# Substitutions in a nanobody against a DUF86 protein

A tryptophan set between a proline and a tyrosine marks the surface considered here. It belongs to the target, a DUF86 domain-containing protein from Lunatimonas, against which a 119-residue nanobody (VHH) was varied. All structures and changes in binding were computed, not measured.

Target sequence: MKKFNDRESLAAVSALLVAVQRSIQYVRENSMEDFFQNEMLREAIFYQLFVISEKIGSVDRFFLDRYDYPWYQLTSFRKLMFNEKFDIRLEAVWQMIEKDFPNLEKTLLLMKSKEFPNRVS

Starting nanobody: EVQLLESGGGLVQPGGSLRLSCAASGRTLSSFSSAWFRQAPGKERELVSEIFRGLGLGYADSVKGRFTISRDNSKNTLYLQMNSLKPEDTAVYYCNAGRYPNGRIRHYWGQGTLVTVSS

The predicted pose of the binder on its target:
């Protein structure tokens, strides 16, 4: 079994999983209308997107290349959130979490179990 | 690796519409982040819109409600539908694709297409 930066990559995958799972939970427990009207909910979800955009770069490409997911697109969240002249479509964010994040979670769970089997705490 | 060719720019009157196209070759756009940028004379290049898995994530404040980003995977082409054009939309528009070849993001740019909005 090949190992590349296993400790750092496992920590990053674990952090990604938590952030993705929290995002899914927020969408499951609320409505899109709540997201439009509730600043605290928006801030909570955007914080999770920020965490995802920061942690994806800490997963060794050796592991990312083994799974069919457009990992590089996750980096967009950071740059979009810091651009004060850019208006993120709230509907698009909600739909992404509702429709795409379950697949991201599944992929990360598979990666964690398959690539780091002896490091689960 | 990916080559981007923009088209659809031109001269248009205020209130008019244009549709910009960015044809990609070499790799599928679905493997990249994709966006439109623009640069007006003497100004810095600015992000106009970005797409995620066929879903427009957002728009610059100055174009919100007027521009729509989309992608046609069968034609490997990114689009920008520009409605209700204003003189301040005059700029060179660039297609951008990004990826992570080695844990570092790489950006690929087209040569640009000029949009002039003037009466």
């Amino acid at each position: 079994m090949k190992k590349f930066n296993d400790r750092e990559s496992l920590a990053a995958v674990s952090a990604l999983l938590v952030a993705v799972q929290r995002s899914i939970q927020y969408v499951r427990e609320n409505s899109m209308e709540d997201f439009f009207q509730n600043e605290m909910l928006r801030e909570a979800i955007f914080y999770q997107l920020f965490v995802i955009s920061e942690k994806i770069g800490s997963v060794d490409r050796f592991f990312l290349d083994r799974y069919d997911y457009p990992w590089y697109q996750l980096t967009s969240f950071r740059k979009l959130m810091f651009n004060e002249k850019f208006d993120i479509r709230l509907e698009a964010v909600w739909q992404m979490i509702e429709k795409d994040f379950p697949n991201l979670e599944k992929t990360l769970l598979l990666m964690k179990s398959k690539e780091f089997p002896n490091r689960v705490s | 690796e990916v080559q981007l060719l923009e088209s659809g720019g031109g001269l248009v009157q205020p209130g008019g519409s244009l549709r910009l196209s960015c044809a990609a070759s070499g790799r599928t756009l679905s493997s990249f982040s994709s966006a439109w940028f623009r640069q007006a004379p003497g100004k810095e290049r600015e992000l106009v819109s970005e797409i995620f898995r066929g879903l427009g994530l957002g728009y610059a404040d100055s174009v919100k409600g007027r521009f729509t980003i989309s992608r046609d995977n069968s034609k490997n082409t990114l689009y920008l539908q520009m409605n209700s054009l204003k003189p301040e939309d005059t700029a060179v528009y660039y297609c951008n694709a990004g990826r992570y070849p080695n844990g570092r993001i790489r950006h690929y740019w087209g040569q640009g297409t000029l949009v002039t909005v003037s009466s």

Residues are numbered sequentially along each chain, not by an antibody scheme. The starting nanobody had no reliably modelled position on the target. Each candidate was made from the best design so far and compared with it.

## Candidate 1: R99L

The R99L variant showed poorer predicted binding. It exchanged a positive charge in CDR3 for a hydrophobic group, but neither version docked convincingly, so no contact could explain the difference. Arg99 was kept.

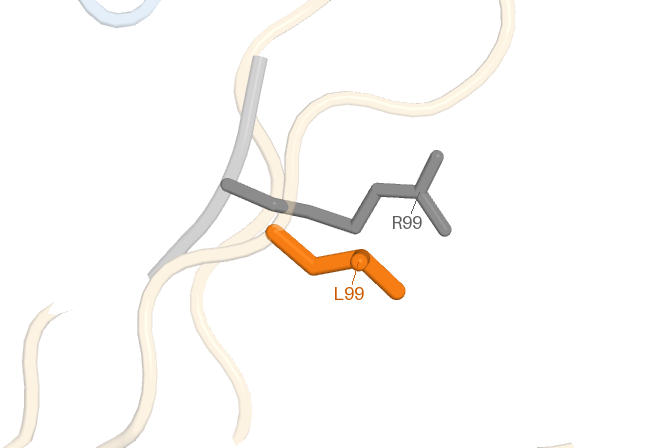
R99L, with the old binder laid onto the new pose, the old side chain gray and the new one orange; target residues, blue in these close-ups, are too distant to appear. These views use one predicted model apiece and draw its polar contacts as dashes; only those that persist from model to model count as bonds in the text.

## Candidate 2: Y100T

Here is what Y100T did to the binder: it lowered predicted affinity. A large aromatic residue in CDR3 became small and polar. The pose remained uncertain, leaving the cause unknown, and Tyr100 stayed.

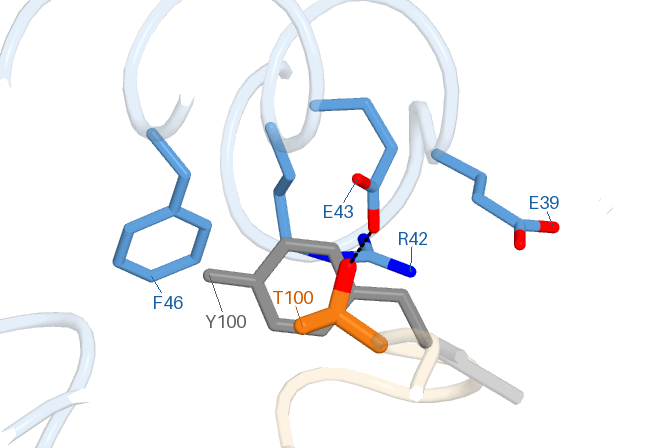
Y100T, with the old binder laid onto the new pose, near target Glu39, Arg42, Glu43 and Phe46.

## Candidate 3: L55I

The L55I substitution boosted predicted affinity for the target. A credible pose now emerged, with Ile55 of CDR2 resting against the target's helical residues Ala92, Gln95 and Met96. Isoleucine is as hydrophobic as leucine but branches closer to the backbone, a shape that may have suited this patch better. The candidate became the best design so far.

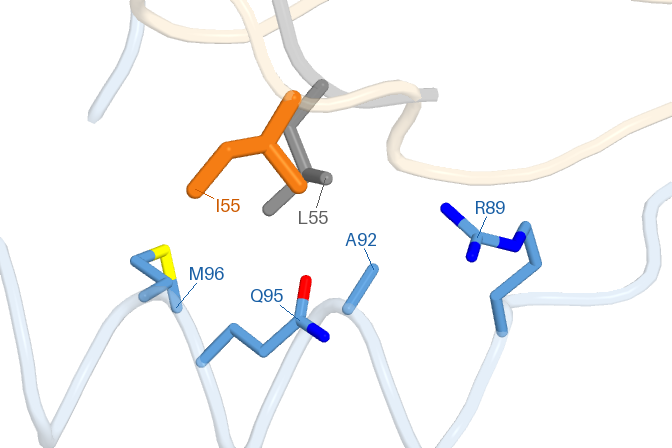
L55I beside target Arg89, Ala92, Gln95 and Met96.

## Candidate 4: S31T+G56P+N102D+I105P

Under S31T+G56P+N102D+I105P, predicted affinity went up. In CDR1, Thr31 brushed target Pro70, where serine had made no lasting contact. In CDR2, Pro56 preserved the glycine's backbone hydrogen bond to target Arg89. In CDR3, Asp102 only grazed target Arg61, losing the asparagine's backbone hydrogen bond, and Pro105 gave up the isoleucine's contact with target Tyr72.

These contacts did not explain the gain. The prolines may have stiffened their loops, but no substitution could be credited individually. All four were carried forward.

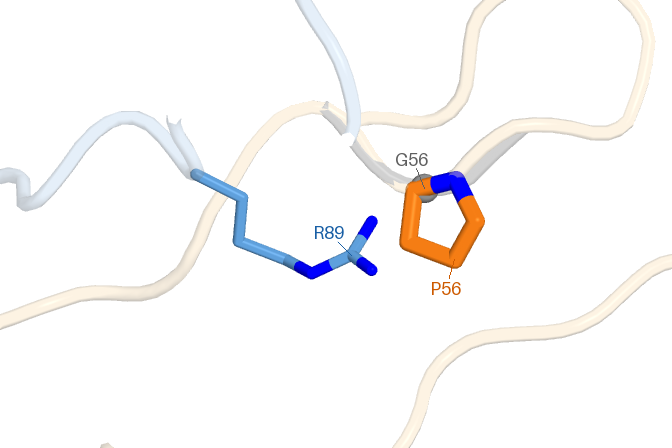
G56P beside target Arg89.

## Candidate 5: S33L+F52L+G58V+Y59D

The S33L+F52L+G58V+Y59D variant showed much poorer predicted binding and no dependable pose. Previously, Ser33 in CDR1 had lain against target Tyr72 and Gln73, and Phe52 in CDR2 against target Gln73, Met96 and Asp100. Gly58 had skimmed target residues 86 to 89, while Tyr59 paired its backbone with target Asp87 and leaned on Arg89.

Enlarging small residues while removing aromatic rings probably spoiled the fit, and Asp59 may have been repelled by target Asp87. The effects could not be separated, and the set was discarded.

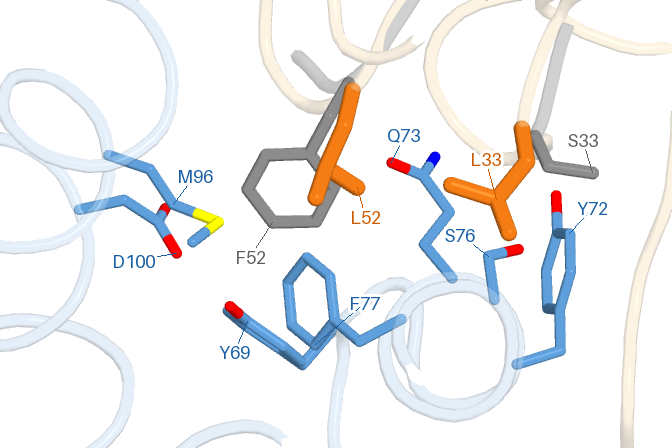
F52L and S33L, with the variant laid onto the earlier pose, among target Tyr69, Tyr72, Gln73, Ser76, Phe77, Met96 and Asp100.

## Candidate 6: F32Y

The effect of F32Y was to raise predicted affinity greatly. Phe32 in CDR1 had formed a backbone hydrogen bond to target Gln73, whereas Tyr32 touched target Pro70 and Gln73 only lightly. The binder's Ile51 gained a backbone hydrogen bond to Gln73, and its Ser33 lost contact with target Tyr72.

The added hydroxyl had no evident partner on the target, so the benefit may have come indirectly, from a resettling of the loops around Gln73. Tyr32 was carried forward.

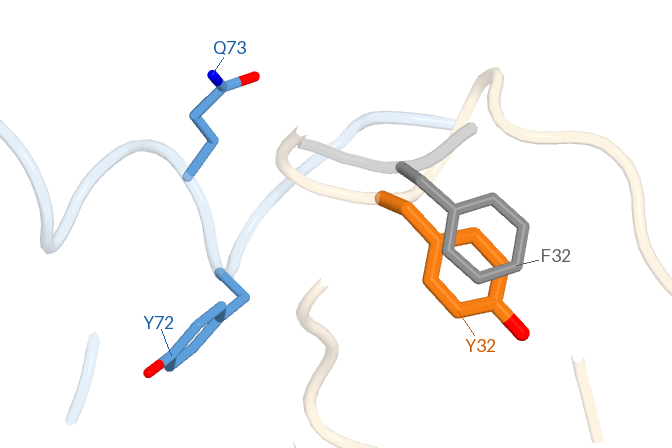
F32Y beside target Tyr72 and Gln73.

## Candidate 7: S33A

The S33A substitution severely compromised predicted affinity. Ala33 kept the serine's contact with target Gln73 and even added packing and a backbone hydrogen bond with target Tyr72. Elsewhere, however, the binder's Glu50 lost its hydrogen bond to Gln73, Ile55 left target Met96, and His107 left Tyr72.

The serine hydroxyl may have helped organize the surrounding interface, a role that local gains could not replace. Ser33 was retained.

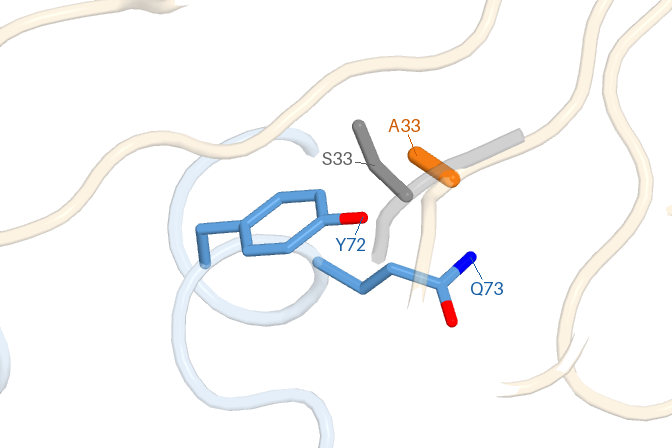
S33A beside target Tyr72 and Gln73.

## Candidate 8: S33R+F52N+Y59A+P105V

Under S33R+F52N+Y59A+P105V, predicted affinity fell steeply, and the model no longer settled on a pose. Ser33 and Phe52 had both met target Gln73, Tyr59 had lain along target Asp87 and Arg89, and Pro105 had by now come to rest on target Tyr72.

A bulky arginine and the loss of aromatic surface were plausible causes, though neither was isolated. None of the substitutions was kept.

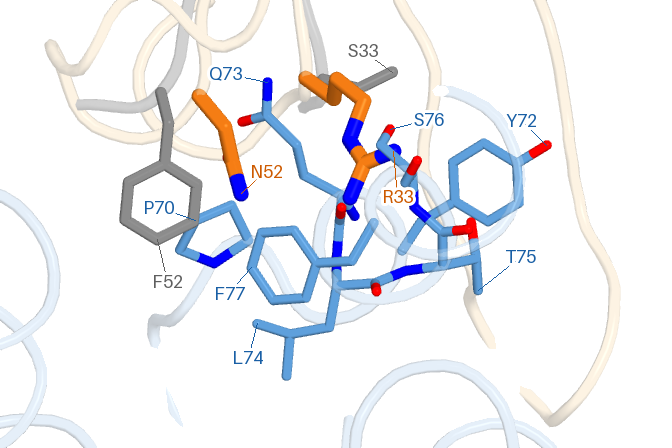
F52N and S33R, with the variant laid onto the earlier pose, near target Pro70, Tyr72, Gln73, Ser76 and their neighbours.

## Candidate 9: Y59N

The Y59N variant showed far poorer predicted binding. Asn59 kept the backbone pairing with target Asp87 but lost the ring's packing on target Arg89, and the binder's Tyr100 lost contact with target Thr75. An aromatic face can cover an arginine side chain in a way that a short amide cannot, so backbone pairing alone appeared insufficient. Tyr59 stayed.

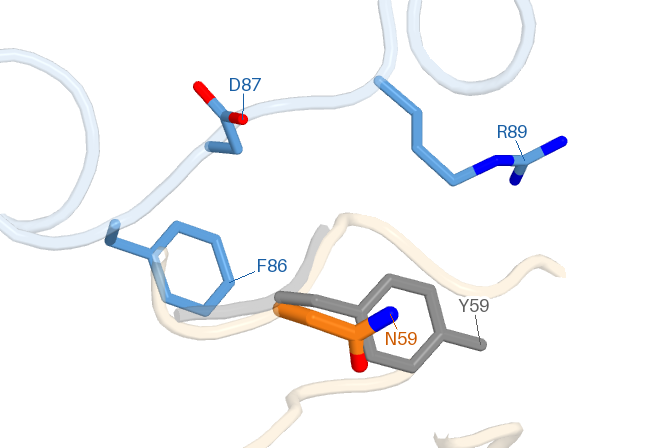
Y59N beside target Phe86, Asp87 and Arg89.

## Candidate 10: R99I

What R99I did was lower predicted affinity. Arg99 had made glancing contact with target Asp65 and Tyr72; Ile99 grazed only Tyr72, and the binder's Glu50 lost its hydrogen bond to target Gln73. A positive charge near the acidic Asp65 may have helped even without a salt bridge. Arg99 was retained.

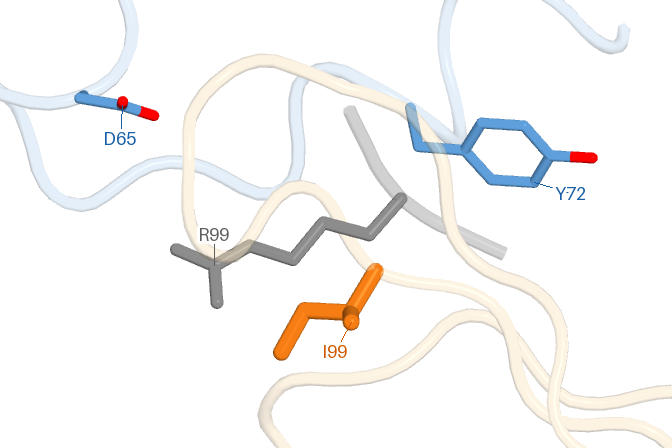
R99I beside target Asp65 and Tyr72.

## Candidate 11: Y32F+I55L+G98A+G103R

The Y32F+I55L+G98A+G103R combination sharply compromised predicted affinity. Phe32 made no stable contact, Leu55 held target Gln95 and Met96 but lost Ala92, and the binder's Ile51 lost its backbone hydrogen bond to target Gln73. In CDR3, Ala98 and Arg103 pressed on target Tyr72 and Arg61, respectively, which the glycines had only brushed.

Reversing two earlier gains probably contributed, and Arg103 also brought like charges together. The blame could not be apportioned, and the candidate was dropped.

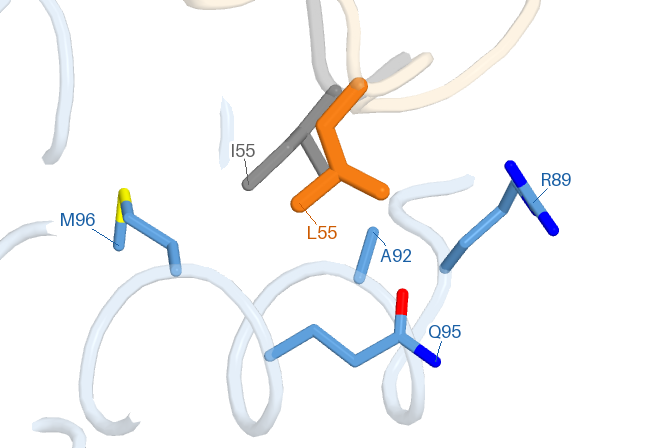
I55L beside target Arg89, Ala92, Gln95 and Met96.

## Candidate 12: G54D

Under G54D, predicted affinity for the target rose. Neither glycine nor aspartate at this CDR2 position made a persistent contact with the target, so the contacts offered no explanation. Aspartate may have favored a useful loop shape. This became the best design so far.

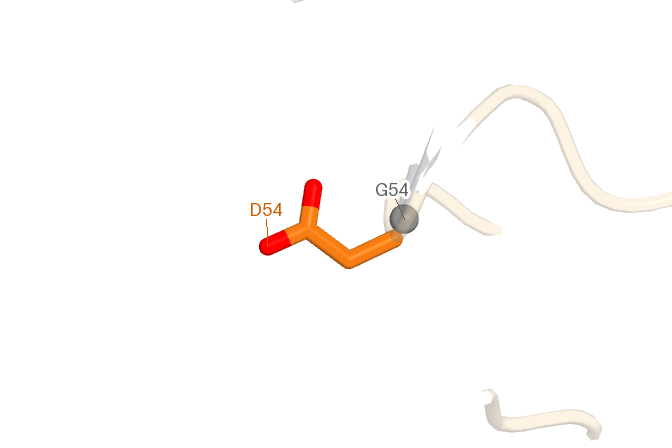
G54D, with no target residue near enough to be drawn.

## Candidate 13: S34T+R99Y+Y100P+D102T

The S34T+R99Y+Y100P+D102T variant showed much poorer predicted binding. Thr34 lost the serine's light touch on target Gln73. Tyr99 left target Tyr72 to pack against and hydrogen-bond with target Arg61, which Thr102 also newly grazed. Tyr100 had covered target Leu64, Trp71 and Tyr72, but Pro100 reached only Tyr72. The binder's Glu50 again lost its hydrogen bond to Gln73.

The new Arg61 contacts apparently could not offset these losses, although no single cause was isolated. The set was discarded.

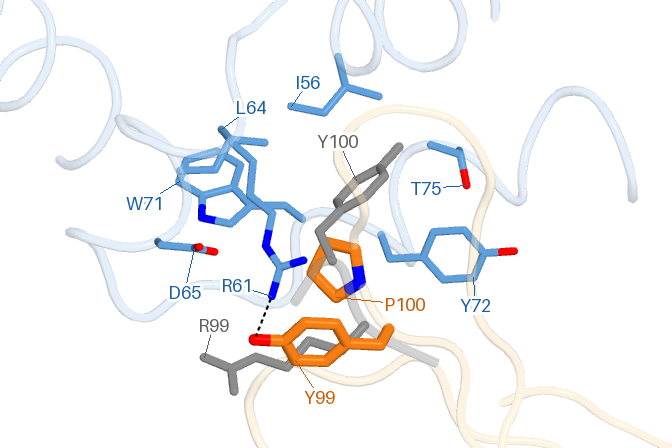
Y100P and R99Y among target Ile56, Arg61, Leu64, Asp65, Trp71, Tyr72 and Thr75.

## Candidate 14: L57V

The effect of L57V was to lower predicted affinity. Val57 in CDR2 preserved the backbone pairing with target Arg89 but no longer met target Leu80. Valine, one carbon shorter than leucine, probably lacked the reach for this hydrophobic contact. Leu57 stayed.

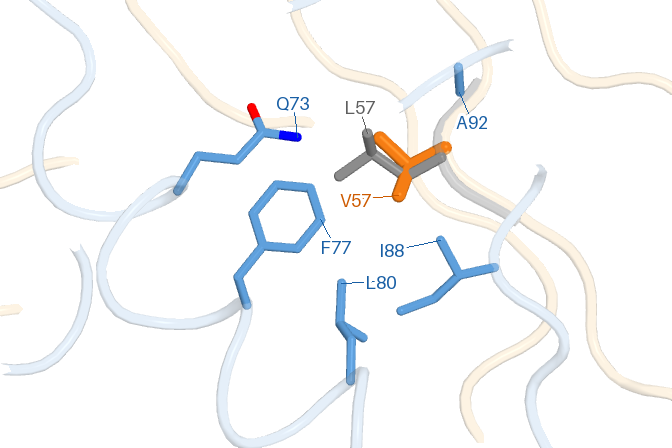
L57V among target Gln73, Phe77, Leu80, Ile88 and Ala92.

## Candidate 15: S33A

The S33A substitution, now made alongside Asp54, compromised predicted affinity. Like serine, alanine lay against target Gln73. The binder's Tyr32 and Arg53 gained backbone hydrogen bonds to Gln73, and Arg53 gained packing on target Asp100. However, its Glu50 and Ile51 lost their hydrogen bonds to Gln73, and its Tyr100 left target Trp71.

The Glu50 bond had disappeared in both alanine candidates, suggesting that the serine hydroxyl supported it. Ser33 was kept.

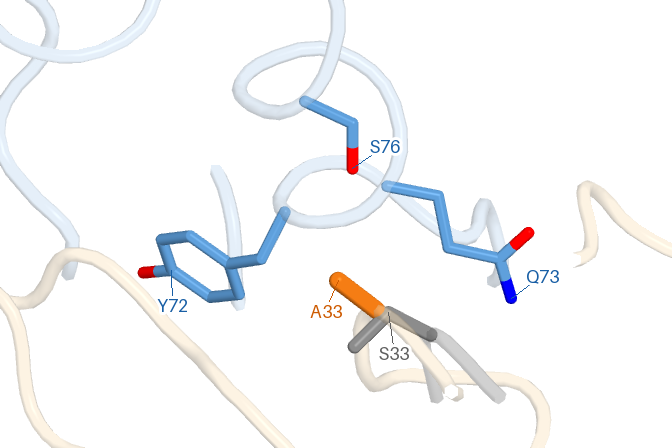
S33A beside target Tyr72, Gln73 and Ser76.

## Candidate 16: L57T

Under L57T, predicted affinity dropped sharply. Like valine, threonine kept the backbone pairing with target Arg89 and lost target Leu80. The binder's Arg53 gained contact with target Tyr69, while its Tyr100 left target Trp71. Threonine resembles valine in shape, so the larger penalty may have reflected a hydroxyl placed in hydrophobic surroundings. Leu57 was retained.

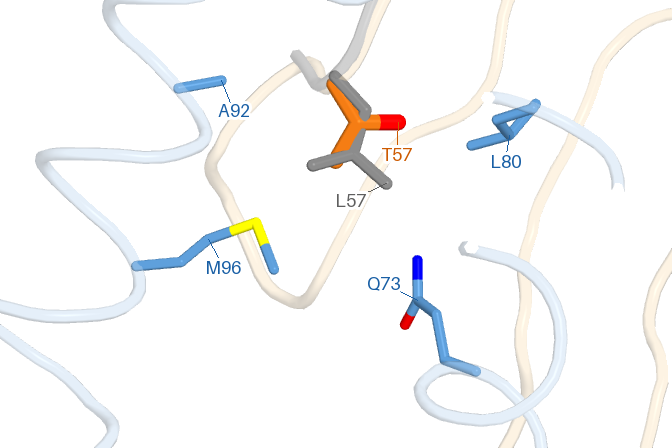
L57T among target Gln73, Leu80, Ala92 and Met96.

## Candidate 17: Y32N

The Y32N variant showed poorer predicted binding. Asn32 brushed target Pro70 and Tyr72 instead of Pro70 and Gln73, and the binder's Ser33 lost its packing on Gln73. Since phenylalanine had also fared worse, tyrosine's ring and hydroxyl may both have helped position CDR1. Tyr32 stayed.

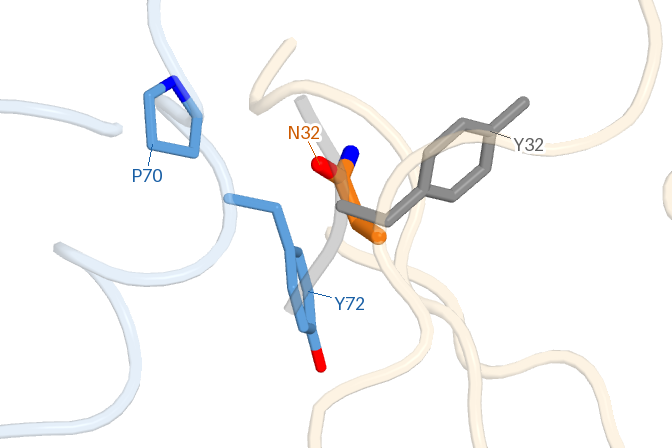
Y32N beside target Pro70 and Tyr72.

## Candidate 18: Y100S

What Y100S did to the binder was lower its predicted affinity. Ser100 made a backbone hydrogen bond to target Arg61 but abandoned target Leu64, Trp71 and Tyr72. That nonpolar, aromatic patch seemed to favor a large ring, consistent with the losses in the threonine and proline candidates. Tyr100 was kept.

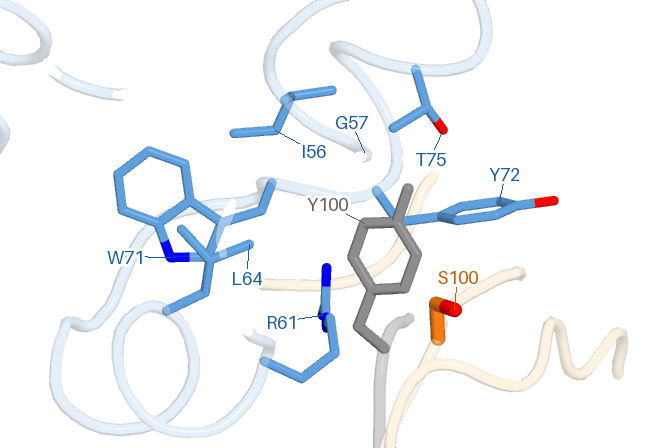
Y100S among target Ile56, Gly57, Arg61, Leu64, Trp71, Tyr72 and Thr75.

## Candidate 19: Y59W

The Y59W substitution compromised predicted affinity. Trp59 kept both the backbone pairing with target Asp87 and the packing on target Arg89, so the contacts did not explain the decline. The penalty was milder than with asparagine, suggesting that a ring helped but that tyrosine's size or hydroxyl fitted better. Tyr59 remained.

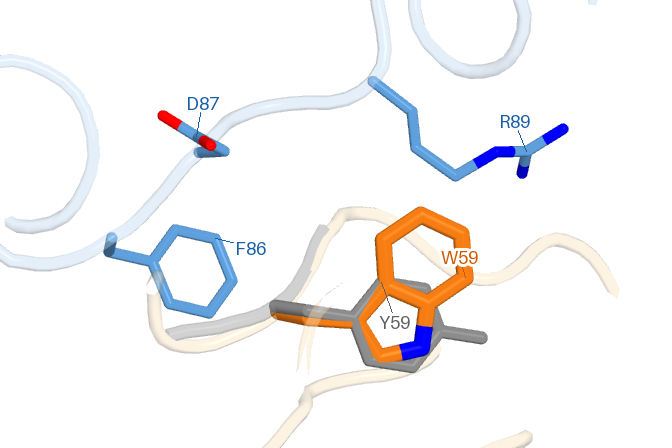
Y59W beside target Phe86, Asp87 and Arg89.

## What the predictions favored

Candidate 12 was the best design overall, carrying S31T+F32Y+G54D+L55I+G56P+N102D+I105P. It had a confidently modelled interface and far better predicted binding than the starting nanobody.

Final nanobody: EVQLLESGGGLVQPGGSLRLSCAASGRTLSTYSSAWFRQAPGKERELVSEIFRDIPLGYADSVKGRFTISRDNSKNTLYLQMNSLKPEDTAVYYCNAGRYPDGRPRHYWGQGTLVTVSS

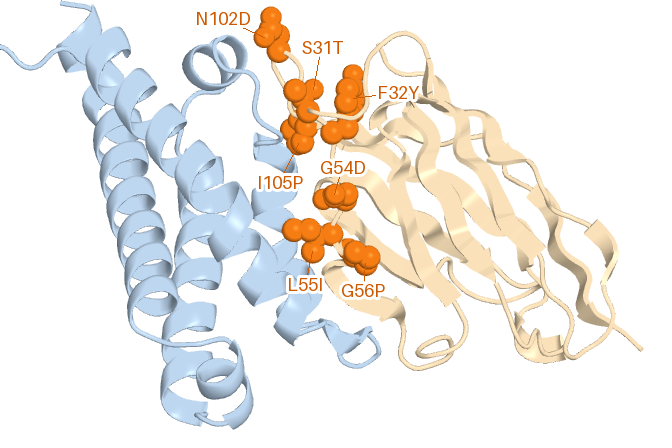
The final complex, with the target pale blue, the binder pale orange and the side chains that differ from the start as orange spheres.

At the centre of the site, the predictions favored a close polar fit around target Gln73. The binder supplied a small hydroxyl-bearing Ser33, hydrogen bonds from Glu50 and the Ile51 backbone, and the ring of Phe52. Beside these, its Arg53 formed a salt bridge with target Asp100.

Along CDR2, they favored a branched Ile55 against target Ala92 and Met96, a full-length Leu57 reaching target Leu80, and Tyr59 over target Arg89. Backbone pairing with target Asp87 and Arg89 secured this edge, joined by a salt bridge from framework Lys64 to Asp87. In CDR3, they favored aromatic Tyr100 on target Leu64, Trp71 and Tyr72, with the binder's Pro105 and His107 also meeting Tyr72. Binder residues Tyr32, Asp54 and Arg99 were preferred despite little or no direct contact.

The changes to avoid, by these predictions, were removing the hydroxyl at binder position 33, shortening Leu57 or making it polar, replacing the tyrosines at 32, 59 or 100, and making position 99 hydrophobic. New contacts did not pay when they came at the expense of the network around target Gln73 or the packing on either side of it.